Nanobody design against a bacterial MoaD/ThiS family protein

Target, a MoaD/ThiS family protein: MHDGSKTIRVTVRLFTGLDKDVGEVGQNPRDGITLNLPKGTRLRKLTKMLDLPDRYSLAYFVNGKQVGLLRKLRDGDEVACLRPSAGG

Starting nanobody, numbered sequentially along its chain: QVQLVESGGGLAKPGGSLRLSCVATGTLYRVLLKGWYRQAPGKDRELVAEIFRSGIKNYADSVKGRFTISRDDAKNAVYLQMSDLKSEDTAVYYCNILDLYPKGSGYDSVLYWGQGTRVTVSS

The two are predicted to dock like this:
């Protein structure tokens, strides 16, 4: 674990159309968003920063495991955000 | 380059008020978050208040009801109105701004920090 007084870097990938709500990227939604965050930041704070629509109804994964909004993020975490399936 | 310039610190008596200002120079793309942190001698830097792009505000428990964060997006500024000051509020106060900018086919971010402004509350 790195020194706890600093920042962490996380990568967020938005799927199921969510990338349009953060701003026009114009390319591949899989390319993601790299955020430099204070150590101790929880997933809920990240969703507020990105102002994700319906953020309490989205599915969230960190490093491939589904998690809740209180998950504390760590340096190098890969976060995926998806709308629940509704038949695509 | 972006630089954050804090002002408004100084000496206050217990129960007094100060207003901190932080203004960014340069170009910001999409500001996600603005905040104030403080660091007292011998302690870790701690969150005091923050304001999200959406307008949602968050405060440390120790300052709720006494401090108010606000912003002026046209000036790339963030403010901290401090009221009912206590000796425990003595610290160097730092602003920060998280900016999201395009990079490649995605986005990257920068967390900018100011140089700090000293607040001393003494009886």
């Amino acid at each position: 674990m790195h020194d706890g007084s600093k920042t962490i870097r996380v990568t967020v990938r938005l799927f199921t159309g969510l990338d349009k709500d953060v701003g026009e990227v114009g390319q591949n939604p899989r390319d993601g968003i790299t955020l430099n965050l204070p150590k101790g930041t929880r997933l809920r704070k990240l969703t507020k920063m990105l102002d994700l629509p319906d953020r309490y109804s989205l599915a969230y994964f960190v490093n491939g495991k589904q998690v809740g909004l209180l998950r504390k993020l760590r340096d190098g975490d890969e976060v995926a955000c998806l709308r629940p399936s509704a038949g695509g | 380059q972006v630089q954050l310039v804090e002002s408004g610190g100084g000496l206050a008596k217990p129960g007094g008020s100060l207003r901190l200002s932080c203004v960014a120079t340069g170009t910001l793309y999409r500001v996600l978050l603005k905040g104030w942190y403080r660091q007292a001698p011998g302690k870790d830097r701690e969150l005091v208040a923050e304001i999200f792009r959406s307008g949602i505000k968050n405060y440390a428990d120790s300052v709720k009801g006494r401090f108010t964060i606000s912003r002026d997006d046209a000036k790339n500024a963030v403010y901290l109105q401090m009221s009912d000051l206590k000796s425990e509020d003595t610290a160097v106060y730092y602003c920060n701004i998280l900016d999201l900018y395009p990079k490649g086919s995605g986005y990257d971010s920068v967390l900018y920090w100011g140089q700090g402004t000293r607040v001393t509350v003494s009886s």

All structures and binding effects here are computed predictions, not measurements.

Under F52M, the first trial, binding is predicted to be far worse than for the starting design, which remains the reference. The binder's Phe52, in CDR2, rests against Lys45, Lys48 and Met49 of a target helix. With methionine there, no reliable complex emerges. A broad, rigid ring probably covers that methionine and the lysine stems better than a flexible chain can.

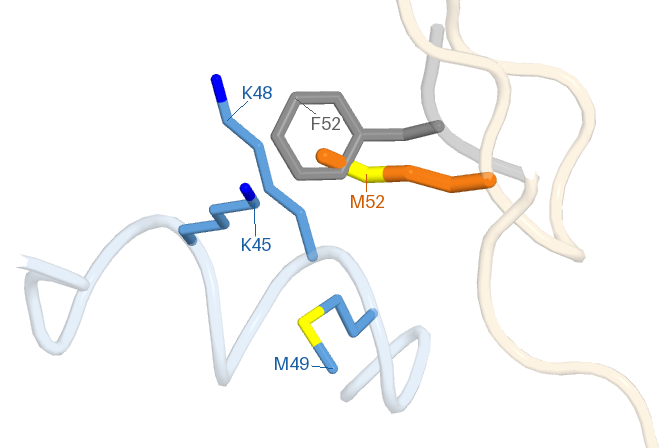
F52M beside target Lys45, Lys48 and Met49, with the old side chain gray, the new one orange and target residues blue. Here and below, any dashes link polar atoms that lie close in one sampled model; the text follows the consensus of the predictions, so the two can differ.

For S105H, the predicted outlook is neutral, and the reference stands. Ser105 in CDR3 hydrogen-bonds to target Asp31. Histidine keeps a bond to Asp31 through its backbone and also bonds to and leans on target Arg30, apparently an even exchange.

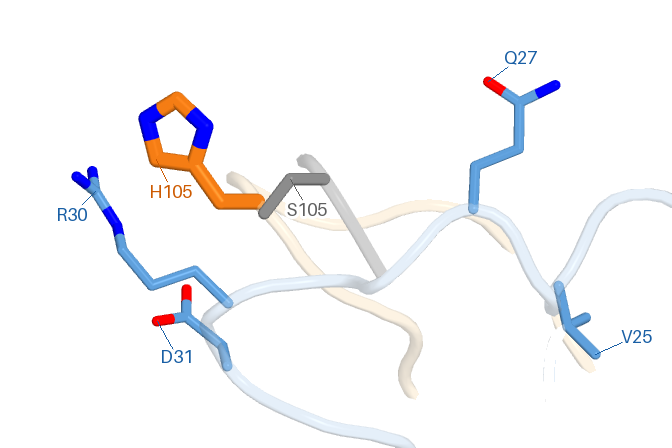
S105H with target Val25, Gln27, Arg30 and Asp31.

The L100F variant is expected to bind far worse and is dropped. Leu100 in CDR3 only grazes target Val22, Ile33 and Leu35, yet phenylalanine leaves the binder without a dependable placement. Such light contacts explain little, though the ring may crowd the loop.

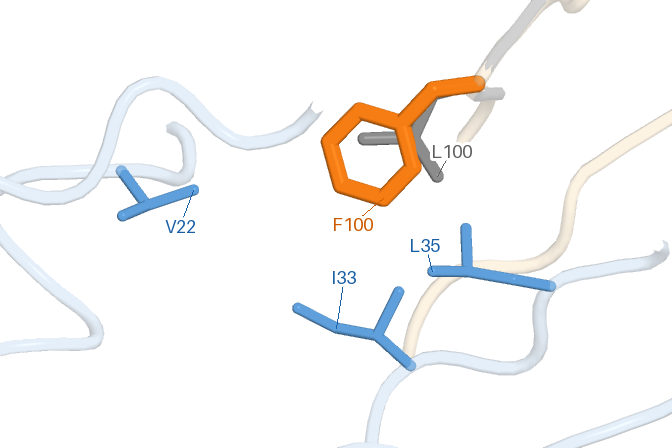
L100F near target Val22, Ile33 and Leu35.

Introducing P102R is predicted to raise binding, making this variant the reference. Pro102 in CDR3 has no lasting contact with the target, whereas arginine reaches target Gln27. Elsewhere, the binder's Glu50 settles against target Lys45, and its Leu111 against Asn36 and Leu37. Both the longer reach and release from proline's backbone constraint could contribute.

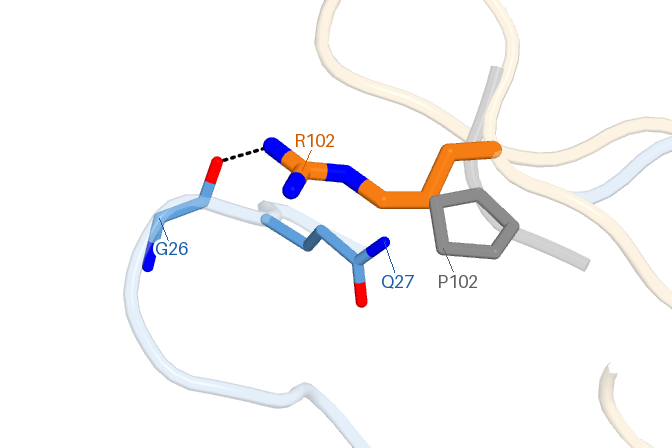
P102R near target Gly26 and Gln27.

Carrying R30D, the nanobody is probably a far weaker binder than the reference, so arginine stays. The binder's Arg30, in CDR1, hydrogen-bonds to the backbone of target Val22 and forms a salt bridge with Glu24. The aspartate variant yields no trustworthy complex, plausibly because it cannot donate that bond and would bring a negative charge toward Glu24.

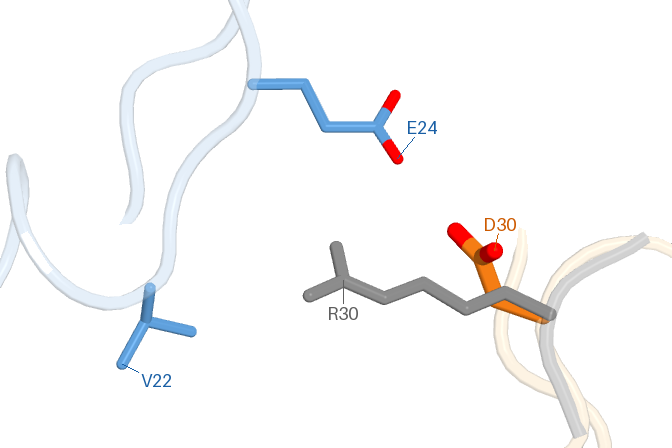
R30D laid onto the earlier design's pose, with target Val22 and Glu24.

Under S109E, modelled binding is worse, and the edit is set aside. Ser109 in CDR3 pairs its backbone with target Thr34, lies against Leu35 and hydrogen-bonds to Asn36 and the strand's backbone. The glutamate variant docks differently, with that residue meeting target Leu14, Asn28 and Ile33. A long, charged side chain seems unable to fit serine's place along the strand.

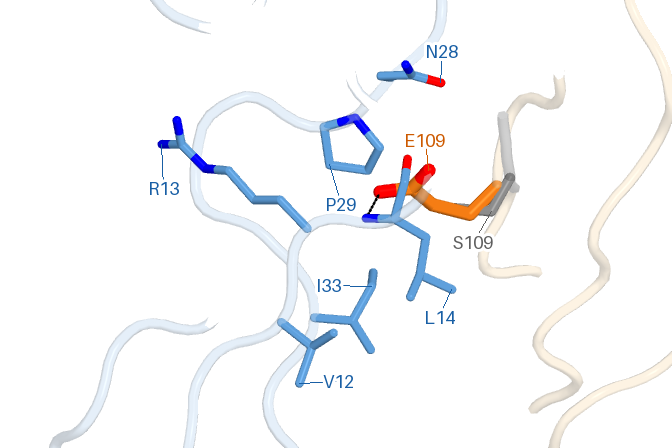
S109E with the old binder laid onto the new pose, showing target Leu14, Asn28 and Ile33.

The predicted outlook for F52Q/L98Y is strongly negative, and neither edit is kept. Phe52 and CDR3's Leu98 both touch target Met49, and the variant has no credible bound arrangement. Losing the ring at 52 could suffice, given F52M, so the effect of a bulkier residue at 98 remains unknown.

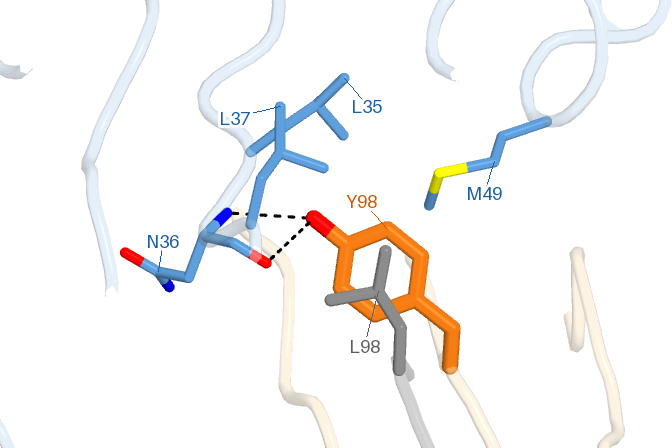
L98Y near target Leu35, Asn36, Leu37 and Met49.

The E50F/L111G variant is expected to bind far worse and is discarded. Glu50 in CDR2 forms a salt bridge with target Lys45, while Leu111 in CDR3 covers target Asn36, Leu37 and Pro38. No convincing complex remains. One edit removes a complementary charge and the other a hydrophobic side chain, so either could be responsible.

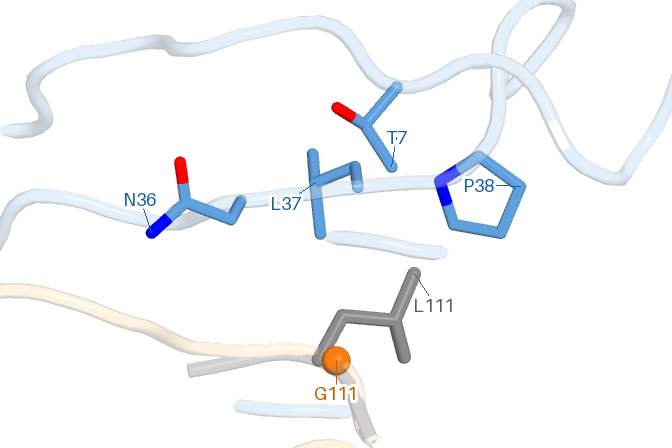
L111G laid onto the earlier design's pose, with target Thr7, Asn36, Leu37 and Pro38.

Introducing S109L is predicted to lower binding sharply, so serine stays. The binder again docks differently, and leucine touches target Leu14 instead of the Thr34 to Asn36 stretch. Like glutamate, leucine is larger than serine and cannot donate a side-chain hydrogen bond, and either difference may disturb the strand pairing.

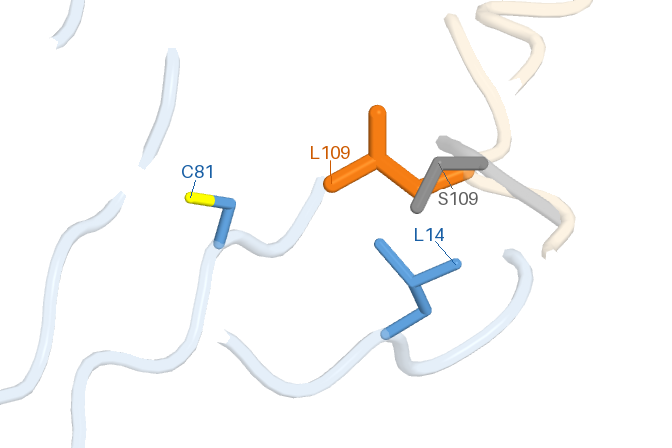
S109L with the old binder laid onto the new pose, showing target Leu14 and Cys81.

Carrying L100N, the design is probably a much weaker binder, and the reference is unchanged. Leu100 now brushes target Ile33, Thr34 and Leu35, and asparagine gives no reliable docking. Since both an aromatic and a polar replacement fare badly, leucine's shape and hydrophobicity may support CDR3 in a way its sparse target contacts do not reveal.

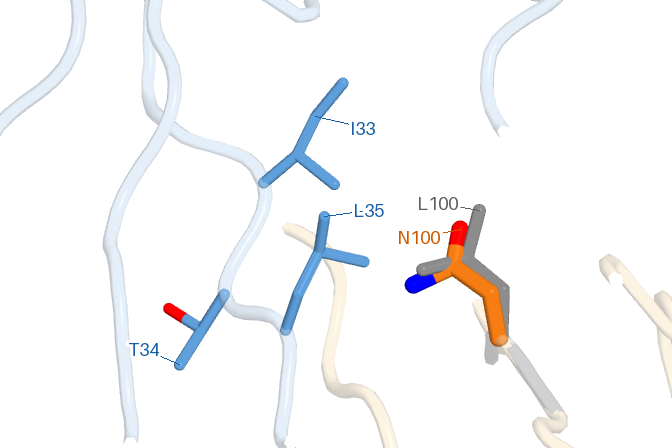
L100N laid onto the earlier design's pose, with target Ile33, Thr34 and Leu35.

Under K57T, predicted binding is essentially unaffected, and the edit is not adopted. Neither lysine nor threonine at this CDR2 position keeps contact with the target, which likely explains the indifference.

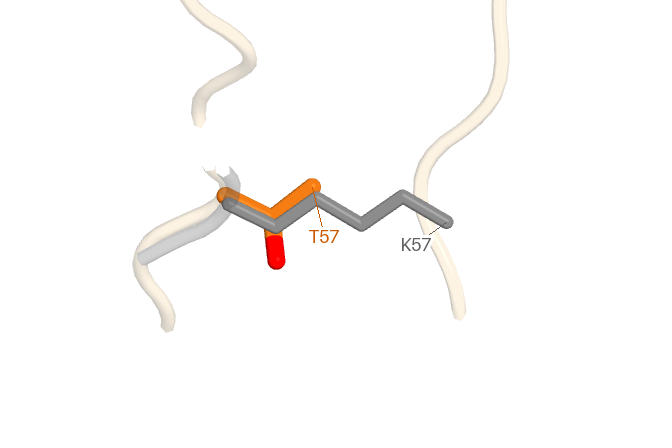
K57T, with no target residue close enough to be drawn.

For D108T, the computed outlook is negative, so aspartate is retained. Asp108 in CDR3 forms a salt bridge with target Arg9 and rests on Thr34. Threonine merely skims target Thr16 in a shifted pose. The binder's Arg30 also loses its salt bridge, Glu50 its close fit to target Lys45, and Ser109 a bond to the Thr34 backbone. The charge pair may help hold the binder in register.

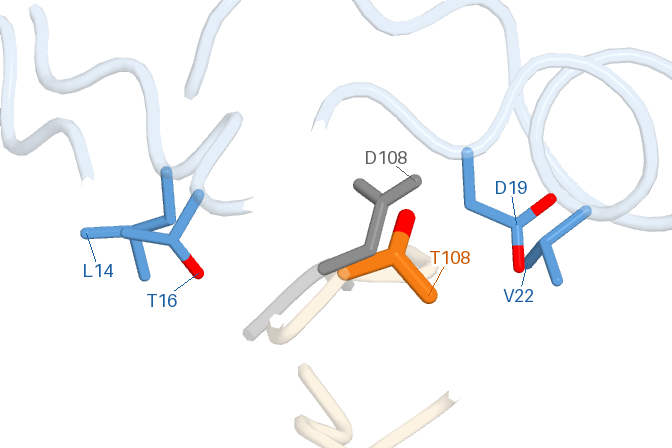
D108T with the old binder laid onto the new pose, showing target Leu14, Thr16, Asp19 and Val22.

The L98N variant is expected to bind better and becomes the reference. Asparagine preserves leucine's contact with target Met49 and adds a hydrogen bond to the backbone of target Asn36, while the binder's Asp108 gains one to Thr34. In exchange, the binder's Arg30 and Tyr107 lose their bonds to target Glu24, and Glu50 fits less closely against Lys45. An amide of about leucine's size seems to suit a spot where target backbone is available for bonding.

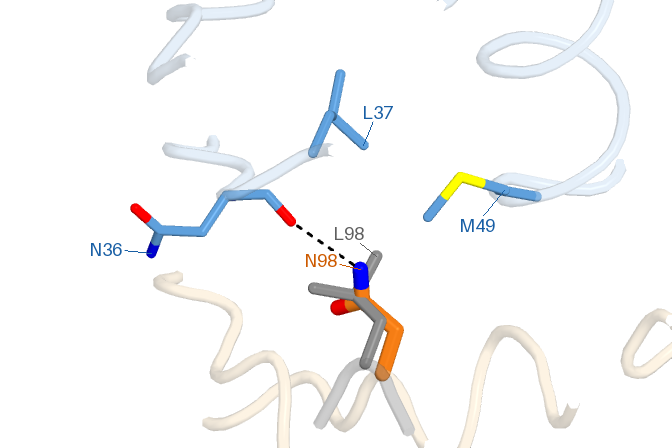
L98N with target Asn36, Leu37 and Met49.

Introducing S54F/L111R is predicted to lower binding greatly, and both edits are dropped. Ser54 in CDR2 lies just within reach of target Asp51, and Leu111 sits against target Asn36, Leu37 and Pro38. The variant cannot be placed with confidence. Bulk at 54 or charge on the largely nonpolar patch at 111 could each be the cause.

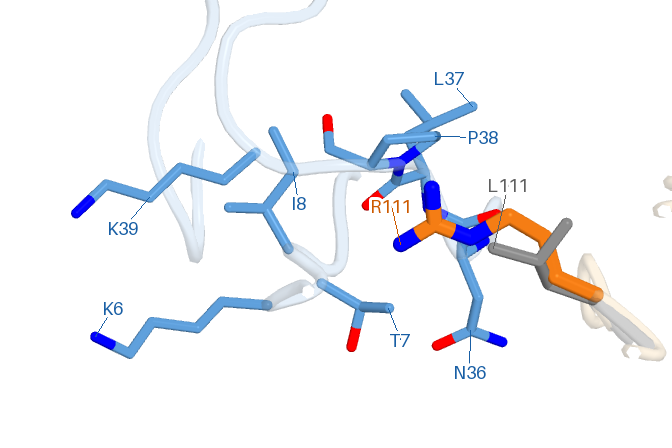
L111R laid onto the earlier design's pose, with target Thr7, Asn36, Leu37 and Pro38.

Carrying S109A, the nanobody is probably a far weaker binder, so serine again stays. Ser109 pairs with target Thr34 and bonds its hydroxyl to the Asn36 backbone. Alanine removes just that hydroxyl, yet no dependable complex forms. Excess size therefore cannot explain all three substitutions here, whereas loss of the hydroxyl can.

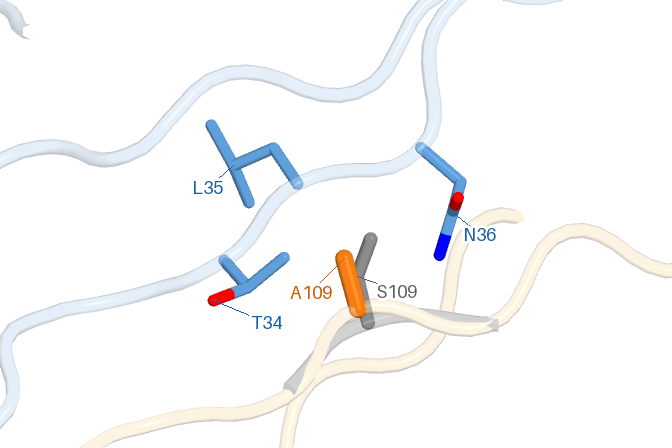
S109A laid onto the earlier design's pose, with target Thr34, Leu35 and Asn36.

Under L33V/L111M, modelled binding is better, and both edits enter the reference. Valine at 33, in CDR1, keeps leucine's contact with target Met49. Methionine at 111 retains target Asn36, Leu37 and Pro38 and extends to Thr7. The binder's framework Tyr37 gains a hydrogen bond to target Lys45, Glu50 closes against that lysine again, and Ser105 pairs its backbone with target Arg30. Methionine's flexible reach may help, but neither edit is tested alone.

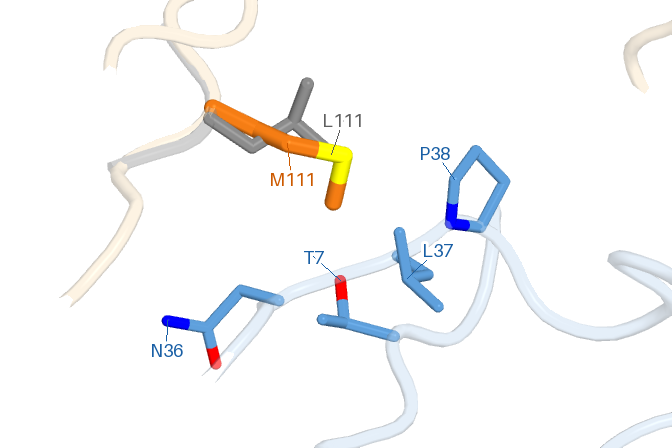
L111M with target Thr7, Asn36, Leu37 and Pro38.

The predicted outlook for S105G is neutral, leaving the reference as it is. Serine pairs its backbone with target Arg30 and Asp31 and offers its hydroxyl to Asp31, while glycine keeps only a backbone bond to Asp31. Together with S105H, this suggests the serine side chain is dispensable.

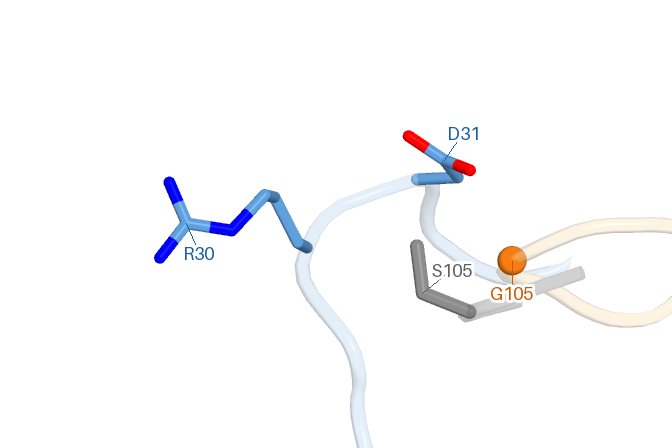
S105G with target Arg30 and Asp31.

The F52L/S105D variant is expected to bind far worse and is not kept. Leucine at 52 touches target Lys48 but loses phenylalanine's contacts with Lys45 and Met49. Aspartate at 105 gives up serine's hydrogen bonds and sits close to the like-charged target Asp31. The binder's Tyr37, Glu50 and Asn98 also lose contacts with the target helix. Reduced helix coverage and repulsion are both plausible causes.

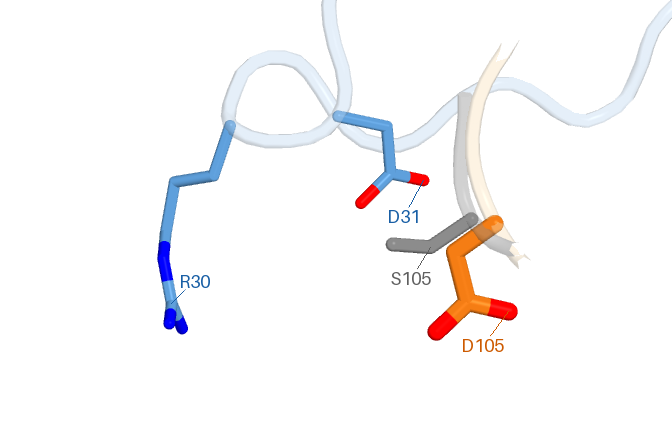
S105D with target Arg30 and Asp31.

Introducing M111F is predicted to lower binding steeply, so methionine stays. Met111 spans target Thr7 and Asn36 to Pro38, but phenylalanine gives no credible complex. Hydrophobicity alone appears insufficient, and the patch may need a chain that can bend to fit.

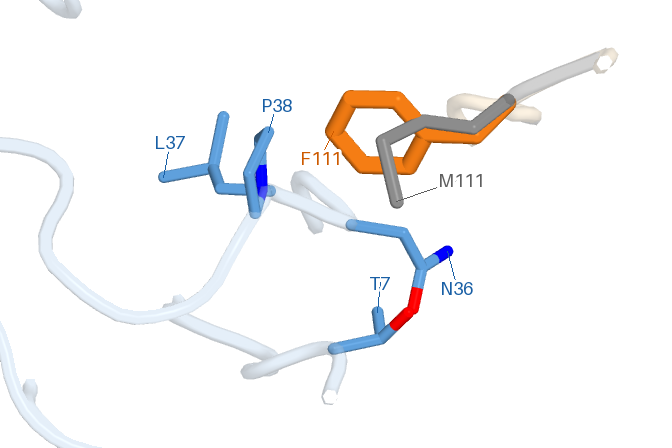
M111F laid onto the earlier design's pose, with target Thr7, Asn36, Leu37 and Pro38.

The best design overall carries L33V/L98N/P102R/L111M. It has a confidently modelled interface and is predicted to bind far better than the starting nanobody.

Final design: QVQLVESGGGLAKPGGSLRLSCVATGTLYRVLVKGWYRQAPGKDRELVAEIFRSGIKNYADSVKGRFTISRDDAKNAVYLQMSDLKSEDTAVYYCNINDLYRKGSGYDSVMYWGQGTRVTVSS

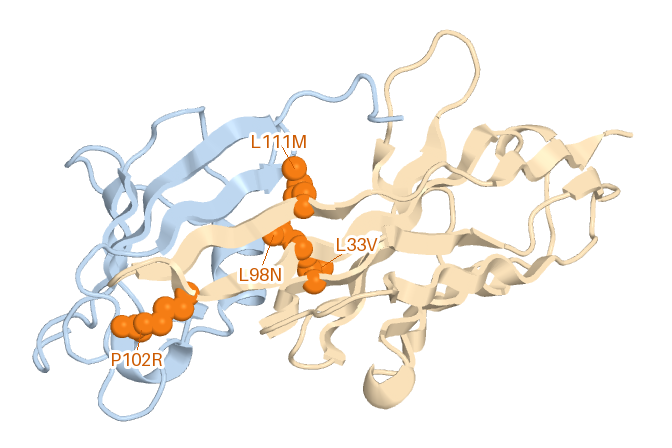
The final complex, with the target pale blue, the binder pale orange and side chains that differ from the start as orange spheres.

The predictions favor a binder that holds both the target's strand and its helix. Along the target's Gly32 to Pro38 stretch, they favor backbone pairing through the binder's Tyr107 and Ser109, a small hydroxyl side chain at 109, an amide at 98 and a flexible aliphatic chain at 111. At the helix, the preferred binder has phenylalanine at 52, aliphatic residues at 32 and 33 against target Met49, and Glu50 and Tyr37 facing target Lys45. Arginine at 102, reaching target Gln27, is favored over proline, and the binder's Arg30, Leu100 and Asp108 are best retained.

Binder positions 57 and 105 tolerate change, although an acid at 105, next to target Asp31, is suspect. The predictions argue against losing the ring at 52 or the hydroxyl at 109, placing an acid at 30, and putting phenylalanine at 100 or 111.